# Substitutions in a minibinder against a Spirosoma lipocalin-like protein

The binder covers a patch of a lipocalin-like protein from Spirosoma that is made mostly of loops, bordered by strands and a short stretch of helix. This surface mixes hydrophobic side chains, charged groups and exposed backbone. The 78-residue minibinder meets it with its first helix and a three-stranded sheet.

Target sequence: MKRNSLLLLTLIGVSCQTAQTPVATGDRLIGSWHYVERGYSPGAGYIIEPIPKTPVQQVDFLPDGTLRLVNTEDQLFATARTYRIDSTQRGKQLSLFNGEKAIVGLPMTMRIRNDTLRLSPRCIEGCHFAFVRLRQ

Starting binder: DRLFEEIRRVHEEYRDEIREAARKLGLYVIATAHDGENANLAEIRRDGKPVEQAFLRTAEEYRAFLEENIVKPLRAAQ

Predicted starting complex, target first:
Amino acid sequence: MKRNSLLLLTLIGVSCQTAQTPVATGDRLIGSWHYVERGYSPGAGYIIEPIPKTPVQQVDFLPDGTLRLVNTEDQLFATARTYRIDSTQRGKQLSLFNGEKAIVGLPMTMRIRNDTLRLSPRCIEGCHFAFVRLRQ
Amino acid sequence: DRLFEEIRRVHEEYRDEIREAARKLGLYVIATAHDGENANLAEIRRDGKPVEQAFLRTAEEYRAFLEENIVKPLRAAQ
Repeated sequence: MKRNSLLLLTLIGVSCQTAQTPVATGDRLIGSWHYVERGYSPGAGYIIEPIPKTPVQQVDFLPDGTLRLVNTEDQLFATARTYRIDSTQRGKQLSLFNGEKAIVGLPMTMRIRNDTLRLSPRCIEGCHFAFVRLRQ
Repeated sequence: DRLFEEIRRVHEEYRDEIREAARKLGLYVIATAHDGENANLAEIRRDGKPVEQAFLRTAEEYRAFLEENIVKPLRAAQ
């Protein structure tokens, strides 16, 4: 009598491992990203705007080159359907397309550090979008 | 990209008004190359929201956008 509490502990420790699988160069963009921040300069300092948490605005980069938007309201992304990553001497660039044309301006500088994606389109005073990786 | 460079020149012409509107009124202008040769996106933001936006096909459209959304509000606030 007395020690039936051990049976309750056996099931609690099952956790889904794990850290995300390492992504190869160019493949680190693959996945789902939560849009969290927009930055821009009105010519007198740089402004950082947090994106409203509700609804969750999301961008998906699929392995086949497809781009999918979920609740994202930014006009720069509105008609984009596909993407391409190019490596240059100055770093990686992301181009967005509808069909065979670049629809969302000229290539954006892209940088991934940890689980943060930063996209910098061609703005007169400089600007960016920032995203945090969503877990699969 | 001829359109983006023409829009940049208009932007530089209005730089003092743009800075003053940001400082005094919290009106922030962003101009972004949209497709490089045929359109740019101009946007006015306030309180973390877009309050005005336009696709621009000419630099004169950007000038009109700045007169209406930056210069006029500055004048009214004097």

All structures and binding effects described here come from computation rather than experiment. Each variant is compared with the parent sequence, meaning the best design up to that point. Substitutions are always in the binder.

## A33M and H34E

In the binder's first strand, Ala33 makes a backbone hydrogen bond to target Arg122, while His34 only grazes the surface. The variant ranks lower. Met33 keeps the bond and reaches target Ile124, and Glu34 lies against target Gly105, Leu106 and Pro107. However, the binder shifts and its Phe4 leaves Ile124. A carboxylate may suit those nonpolar neighbours poorly.

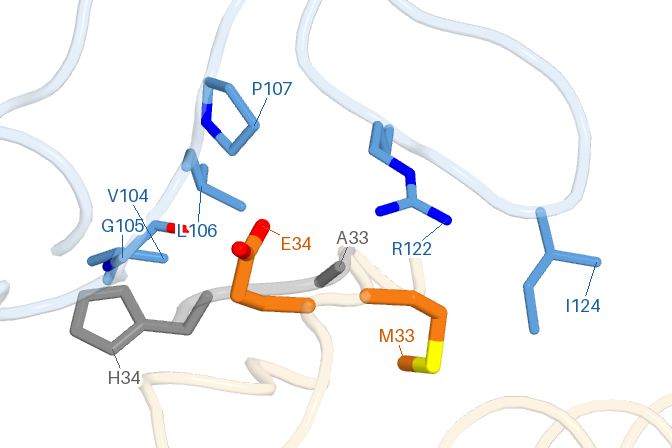
H34E and A33M near target Leu106, Arg122 and Ile124, with the old binder overlaid on the new pose; old side chains are gray, new ones orange and target residues blue. Each close-up shows one of several predicted models, with close polar atoms joined by dashes; only those that persist from model to model count as bonds in the text.

## I18T and Y28N

Helix residue Ile18 brushes target Pro42, and strand residue Tyr28 rests on target Tyr40, Pro42 and Ile47. The variant is predicted to bind better and becomes the parent sequence. Thr18 makes no lasting contact, and Asn28 retains only Tyr40 and Pro42. Smaller side chains may let the binder settle differently: the pose moves, bringing binder Thr32 onto target Arg122, although binder Phe4 loses its contacts.

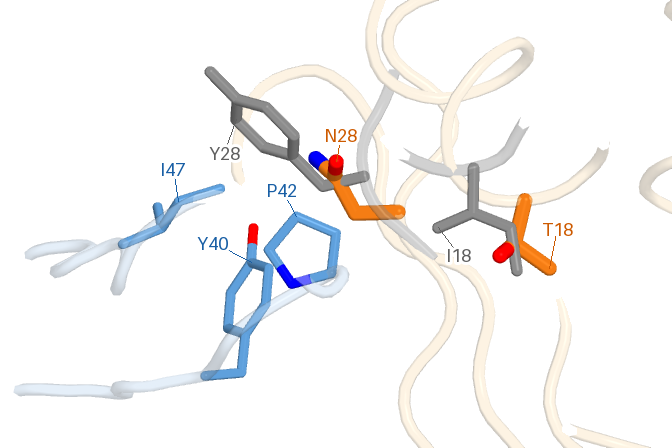
Y28N and I18T with target Tyr40, Pro42 and Ile47.

## N28Q and N38A

Asn28 touches target Tyr40 and Pro42, and Asn38, in the second strand, touches target Ile103. This pair scores far below the parent sequence. No reliable complex emerges, so neither the longer amide nor the shorter alanine can be singled out.

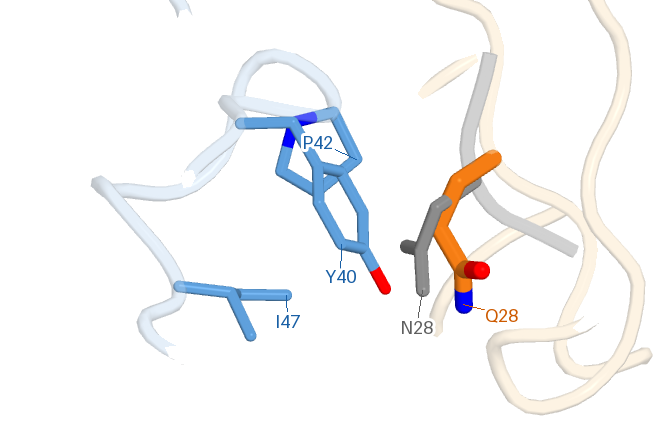
N28Q beside target Tyr40, Pro42 and Ile47.

## I7V, I30F and A33Y

Ile7 skims target Ile124, Ile30 leans on target Tyr40, and Ala33 contacts target Arg122 and Ile124. The variant underperforms badly in silico. Val7 loses touch, Tyr33 keeps the alanine's contacts, and Phe30 adds target Leu76, Cys123 and Cys127. The extra contacts do not explain the decline, though two new rings may crowd the strand.

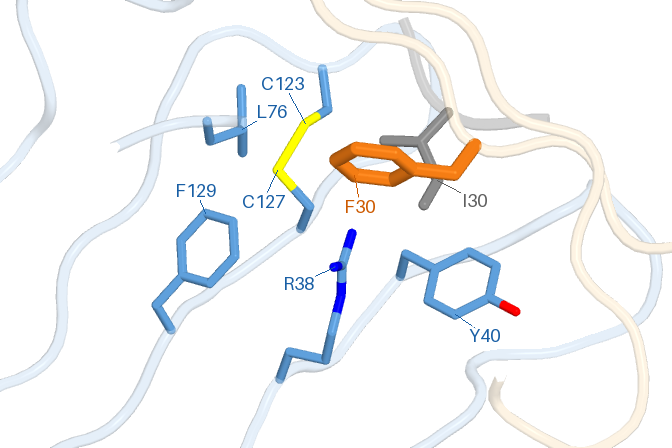
I30F among target Tyr40, Leu76, Cys123 and Cys127.

## R15Y and T32E

Arg15 forms a salt bridge from the helix to target Glu125, and Thr32 sits against target Arg122 and Cys123. The result is greatly inferior by the score, with no dependable pose. Removing the ion pair or placing a charge in a close-packed site could each be responsible.

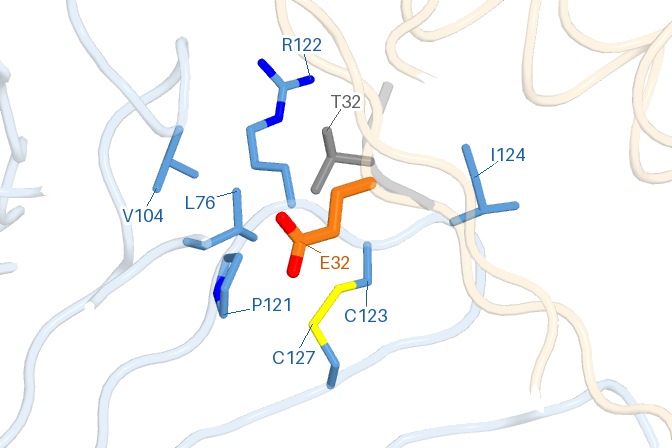
T32E near target Arg122, Cys123 and Ile124.

## R15K, R45Q and F55Y

Arg15 pairs with target Glu125. Arg45, in the second strand, pairs with target Glu49 and lies on Tyr40, close to the like-charged Arg38. Phe55, in the third strand, touches target Val104. The variant ranks far lower and cannot be placed with confidence. Lysine preserves charge but not arginine's hydrogen-bonding geometry, and glutamine cannot form a salt bridge, so both pairings may suffer.

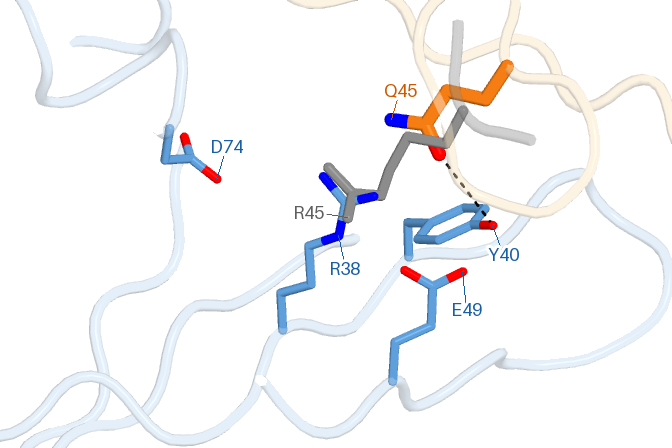
R45Q with target Arg38, Tyr40 and Glu49.

## A31K, N38Q and R45Y

Ala31 bonds backbone to backbone with target Ile124, Asn38 meets target Ile103, and Arg45 bridges to target Glu49. Predicted binding is much worse, and the binding mode is uncertain. Loss of Arg45's charge is again a suspect, as is a long lysine where the two backbones meet.

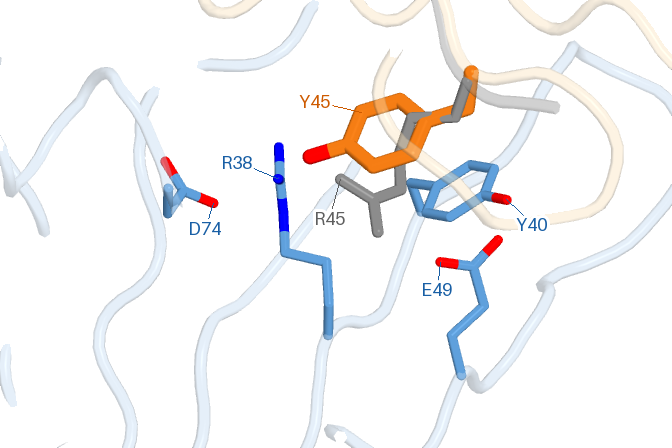
R45Y, overlaid on the parent's pose, near target Arg38, Tyr40 and Glu49.

## A31G and T32F

Ala31 holds the backbone bond to target Ile124, next to Thr32 on target Arg122 and Cys123. The variant scores well below the parent sequence. Gly31 keeps the bond, while Phe32 spreads over target Leu76, Pro121, Cys123 and Cys127 in a shifted pose. The ring may displace the strand, or glycine may make it too flexible.

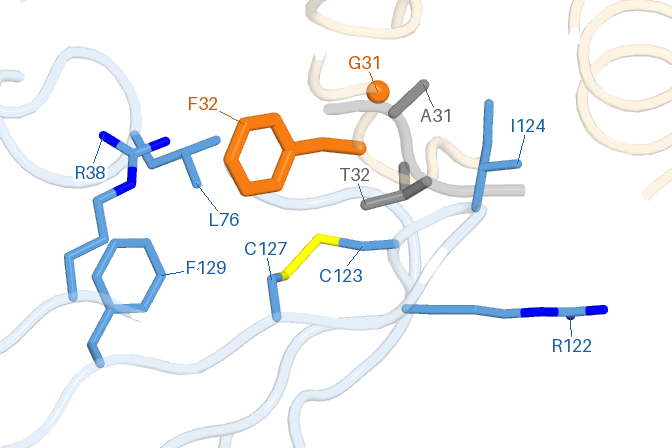
T32F and A31G near target Leu76, Cys123, Ile124 and Cys127.

## T32S and N38L

Thr32 contacts target Arg122 and Cys123, and Asn38 contacts target Ile103. This variant ranks much lower and yields no trustworthy pose. Serine lacks the branching that helps threonine favor a strand, but Leu38 could equally be the cause.

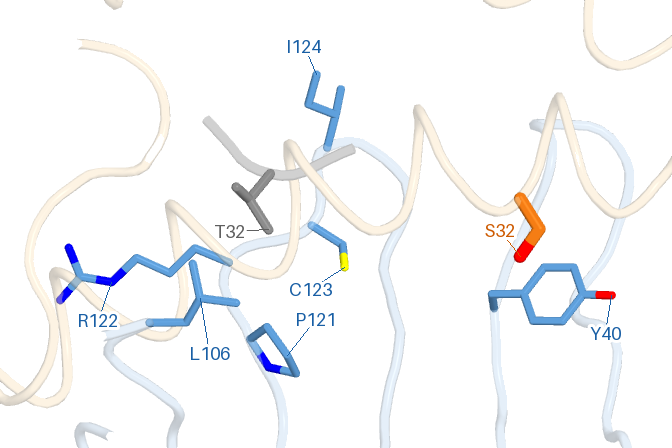
T32S, overlaid on the parent's pose, near target Pro121, Arg122 and Cys123.

## R8E, A22L and E43Y

On the helix, Arg8 grazes target Ile124 and Ala22 touches target Pro42. In the second strand, Glu43 forms a salt bridge with target Arg38, near the like-charged Asp74. The combination is far inferior by the score, and no convincing complex is found. Losing the bridge or crowding Pro42 are both plausible costs.

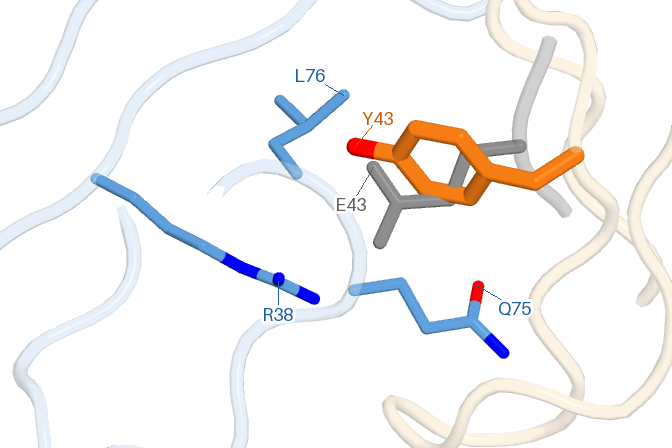
E43Y beside target Arg38, Gln75 and Leu76.

## T32H and N38P

The parent's Thr32 rests on target Arg122 and Cys123, and its Asn38 on target Ile103. The variant is predicted to bind far worse. His32 keeps Cys123 and hydrogen-bonds to target Arg38, and Pro38 still meets Ile103. These contacts give no clear cause, although proline, which lacks a backbone NH, may disturb the strand.

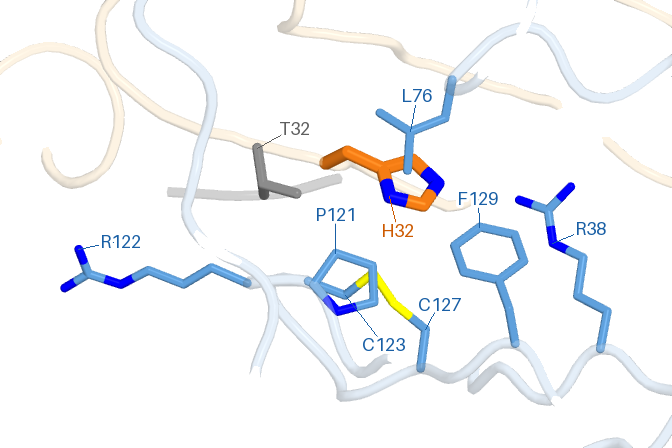
T32H near target Arg38, Arg122 and Cys123.

## I7F and H34Y

Ile7 is only marginally in contact with target Ile124, as is His34 with target Leu106 and Arg122. The variant outperforms the parent sequence in silico and replaces it. Phe7 remains peripheral, but Tyr34 packs against target Ile103 and Val104, hydrogen-bonds to Thr79, and makes backbone bonds with Val104 and Gly105. The pose shifts, and binder Phe4 settles on target Arg122, Cys123 and Ile124. Tyr34 plausibly supplies a new anchor, though Phe7 may contribute indirectly.

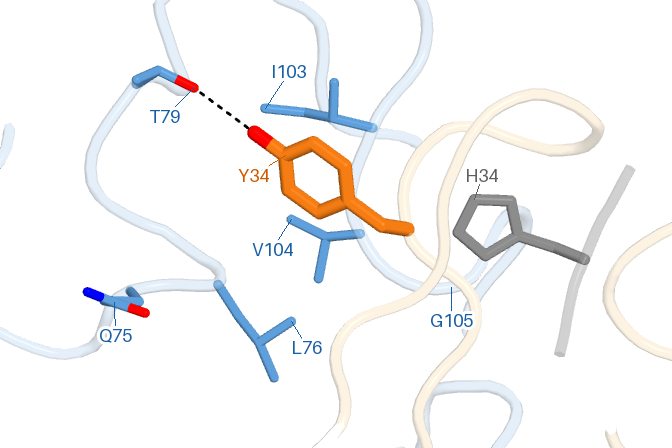
H34Y with target Thr79, Ile103, Val104 and Gly105, the old binder overlaid on the new pose.

## R8K, R19I and A22S

Along the helix, Arg8 brushes target Ile124, Arg19 hydrogen-bonds to the backbone of target Gly43, and Ala22 touches target Pro42. The variant is superior by the score, and all three substitutions are carried forward. Lys8 packs against Ile124, Ser22 stays on Pro42, and Ile19 covers Gly43 and target Ala44. Closer nonpolar packing may outweigh the loss of Arg19's bond and of a salt bridge between binder Asp35 and target Lys101.

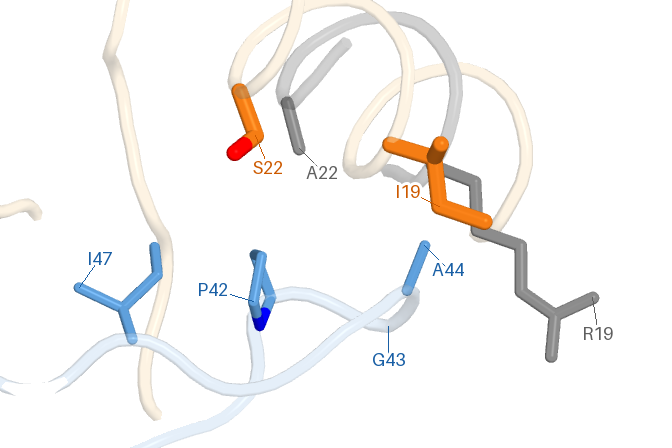
R19I and A22S against target Pro42, Gly43 and Ala44.

## A33S and E43Q

Ala33 touches target Leu106 and bonds to the backbone of Arg122, while Glu43 pairs with target Arg38. The variant scores below the parent sequence. Ser33 keeps the backbone bond but trades Leu106 for packing on Arg122, and Gln43 offers Arg38 only a neutral hydrogen bond. Binder Leu41 also leaves target Leu76. Weaker charge pairing and lost hydrophobic contact probably both matter.

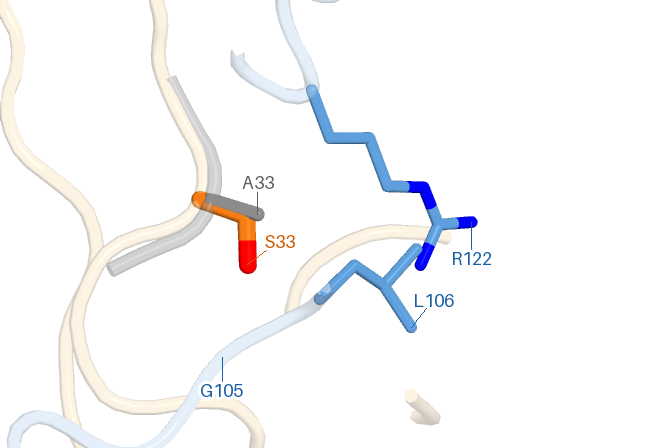
A33S near target Gly105, Leu106 and Arg122.

## E5Q and G48E

Helix residue Glu5 lies at the fringe of target Arg122, and loop residue Gly48 at the fringe of target Glu49. The variant underperforms by a wide margin in silico. Gln5 stays peripheral, Glu48 presses against Glu49, and binder His11 loses its hydrogen bond to target Glu125. Repulsion between the neighbouring acids is a likely cost, and the loop may also need glycine's flexibility.

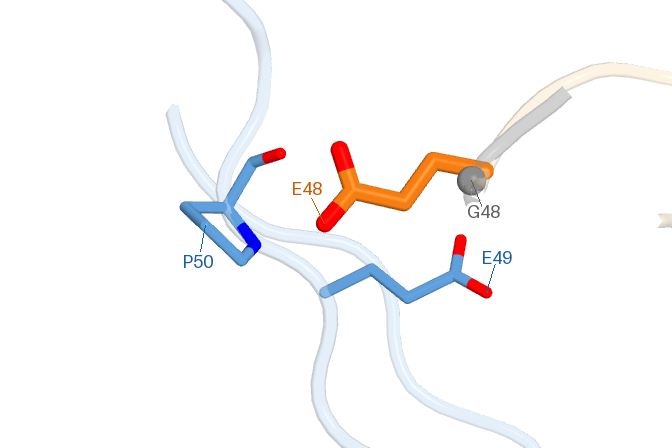
G48E next to target Glu49 and Pro50.

## Y34A, L41F and F55L

Tyr34 packs against target Ile103 and bonds to the backbone of Gly105. Leu41 covers target Gln75 and Leu76, and Phe55 skims Gln75. The variant ranks lower. Ala34 makes only glancing contact, Phe41 keeps leucine's partners, and Leu55 has no steady partner. This fits an anchoring role for Tyr34 without isolating it.

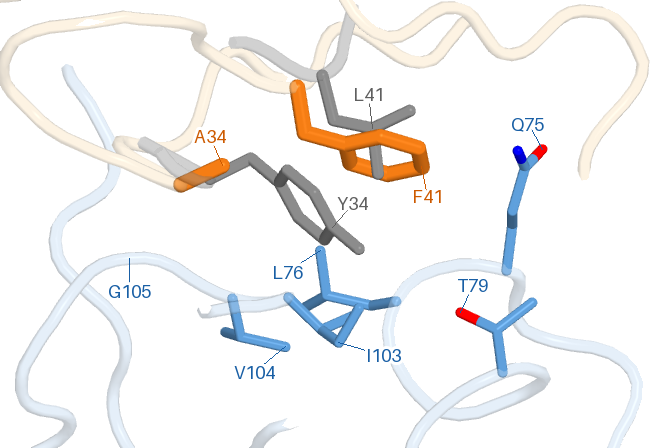
Y34A and L41F near target Gln75, Leu76, Ile103 and Gly105.

## A31V and D35F

Ala31 both packs against and bonds to target Ile124, while Asp35 grazes target Val104 and Gly105. The variant scores about level with the parent sequence, which is retained. Val31 preserves alanine's contacts and Phe35 reaches target Ile103, but binder Asn28 leaves target Pro42 and binder Ala33 leaves target Leu106. Gains and losses may simply cancel.

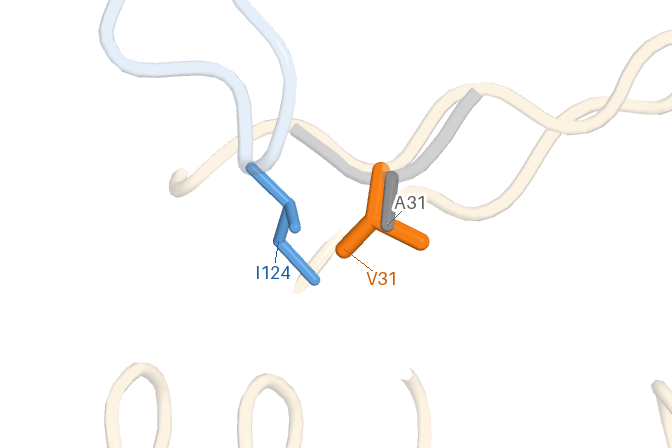
A31V beside target Ile124.

## The best design

The best design carries I7F, R8K, I18T, R19I, A22S, Y28N and H34Y. It ranks far higher than the starting binder, and its interface is modelled with confidence.

Final binder: DRLFEEFKRVHEEYRDETIEASRKLGLNVIATAYDGENANLAEIRRDGKPVEQAFLRTAEEYRAFLEENIVKPLRAAQ

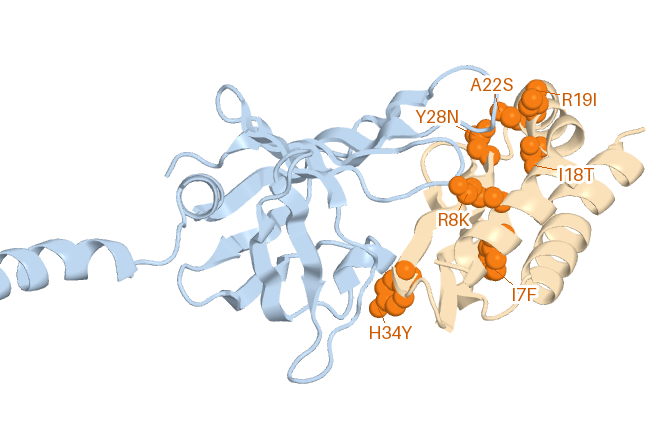
The final complex, with the target pale blue, the binder pale orange and the side chains that differ from the start as orange spheres.

## What the target wants

The predictions favor a binder strand that bonds to the backbone of target Arg122, Ile124 and Gly105. Its central side chains are compact: alanine or perhaps valine at 31, threonine at 32 and alanine at 33. Tyrosine at 34 then reaches target Ile103.

Around this strand, the favored design packs Phe4 and Lys8 on target Ile124, Leu41 on target Leu76, and Ile30 on target Tyr40. Ile19 and the small Ser22 and Asn28 fit the target surface from Tyr40 to Ala44. Complementary charges complete the interface, with binder Asp1, Arg15, Glu43 and Arg45 facing target Arg122, Glu125, Arg38 and Glu49, respectively. Binder His11 adds a hydrogen bond to Glu125.

The predictions disfavor large side chains at binder positions 30, 32 and 33, an acid facing target Glu49, and replacement of binder Arg15, Thr32, Asn38, Glu43 or Arg45. Every variant combines substitutions, so these preferences are inferences from patterns rather than proven effects of single residues.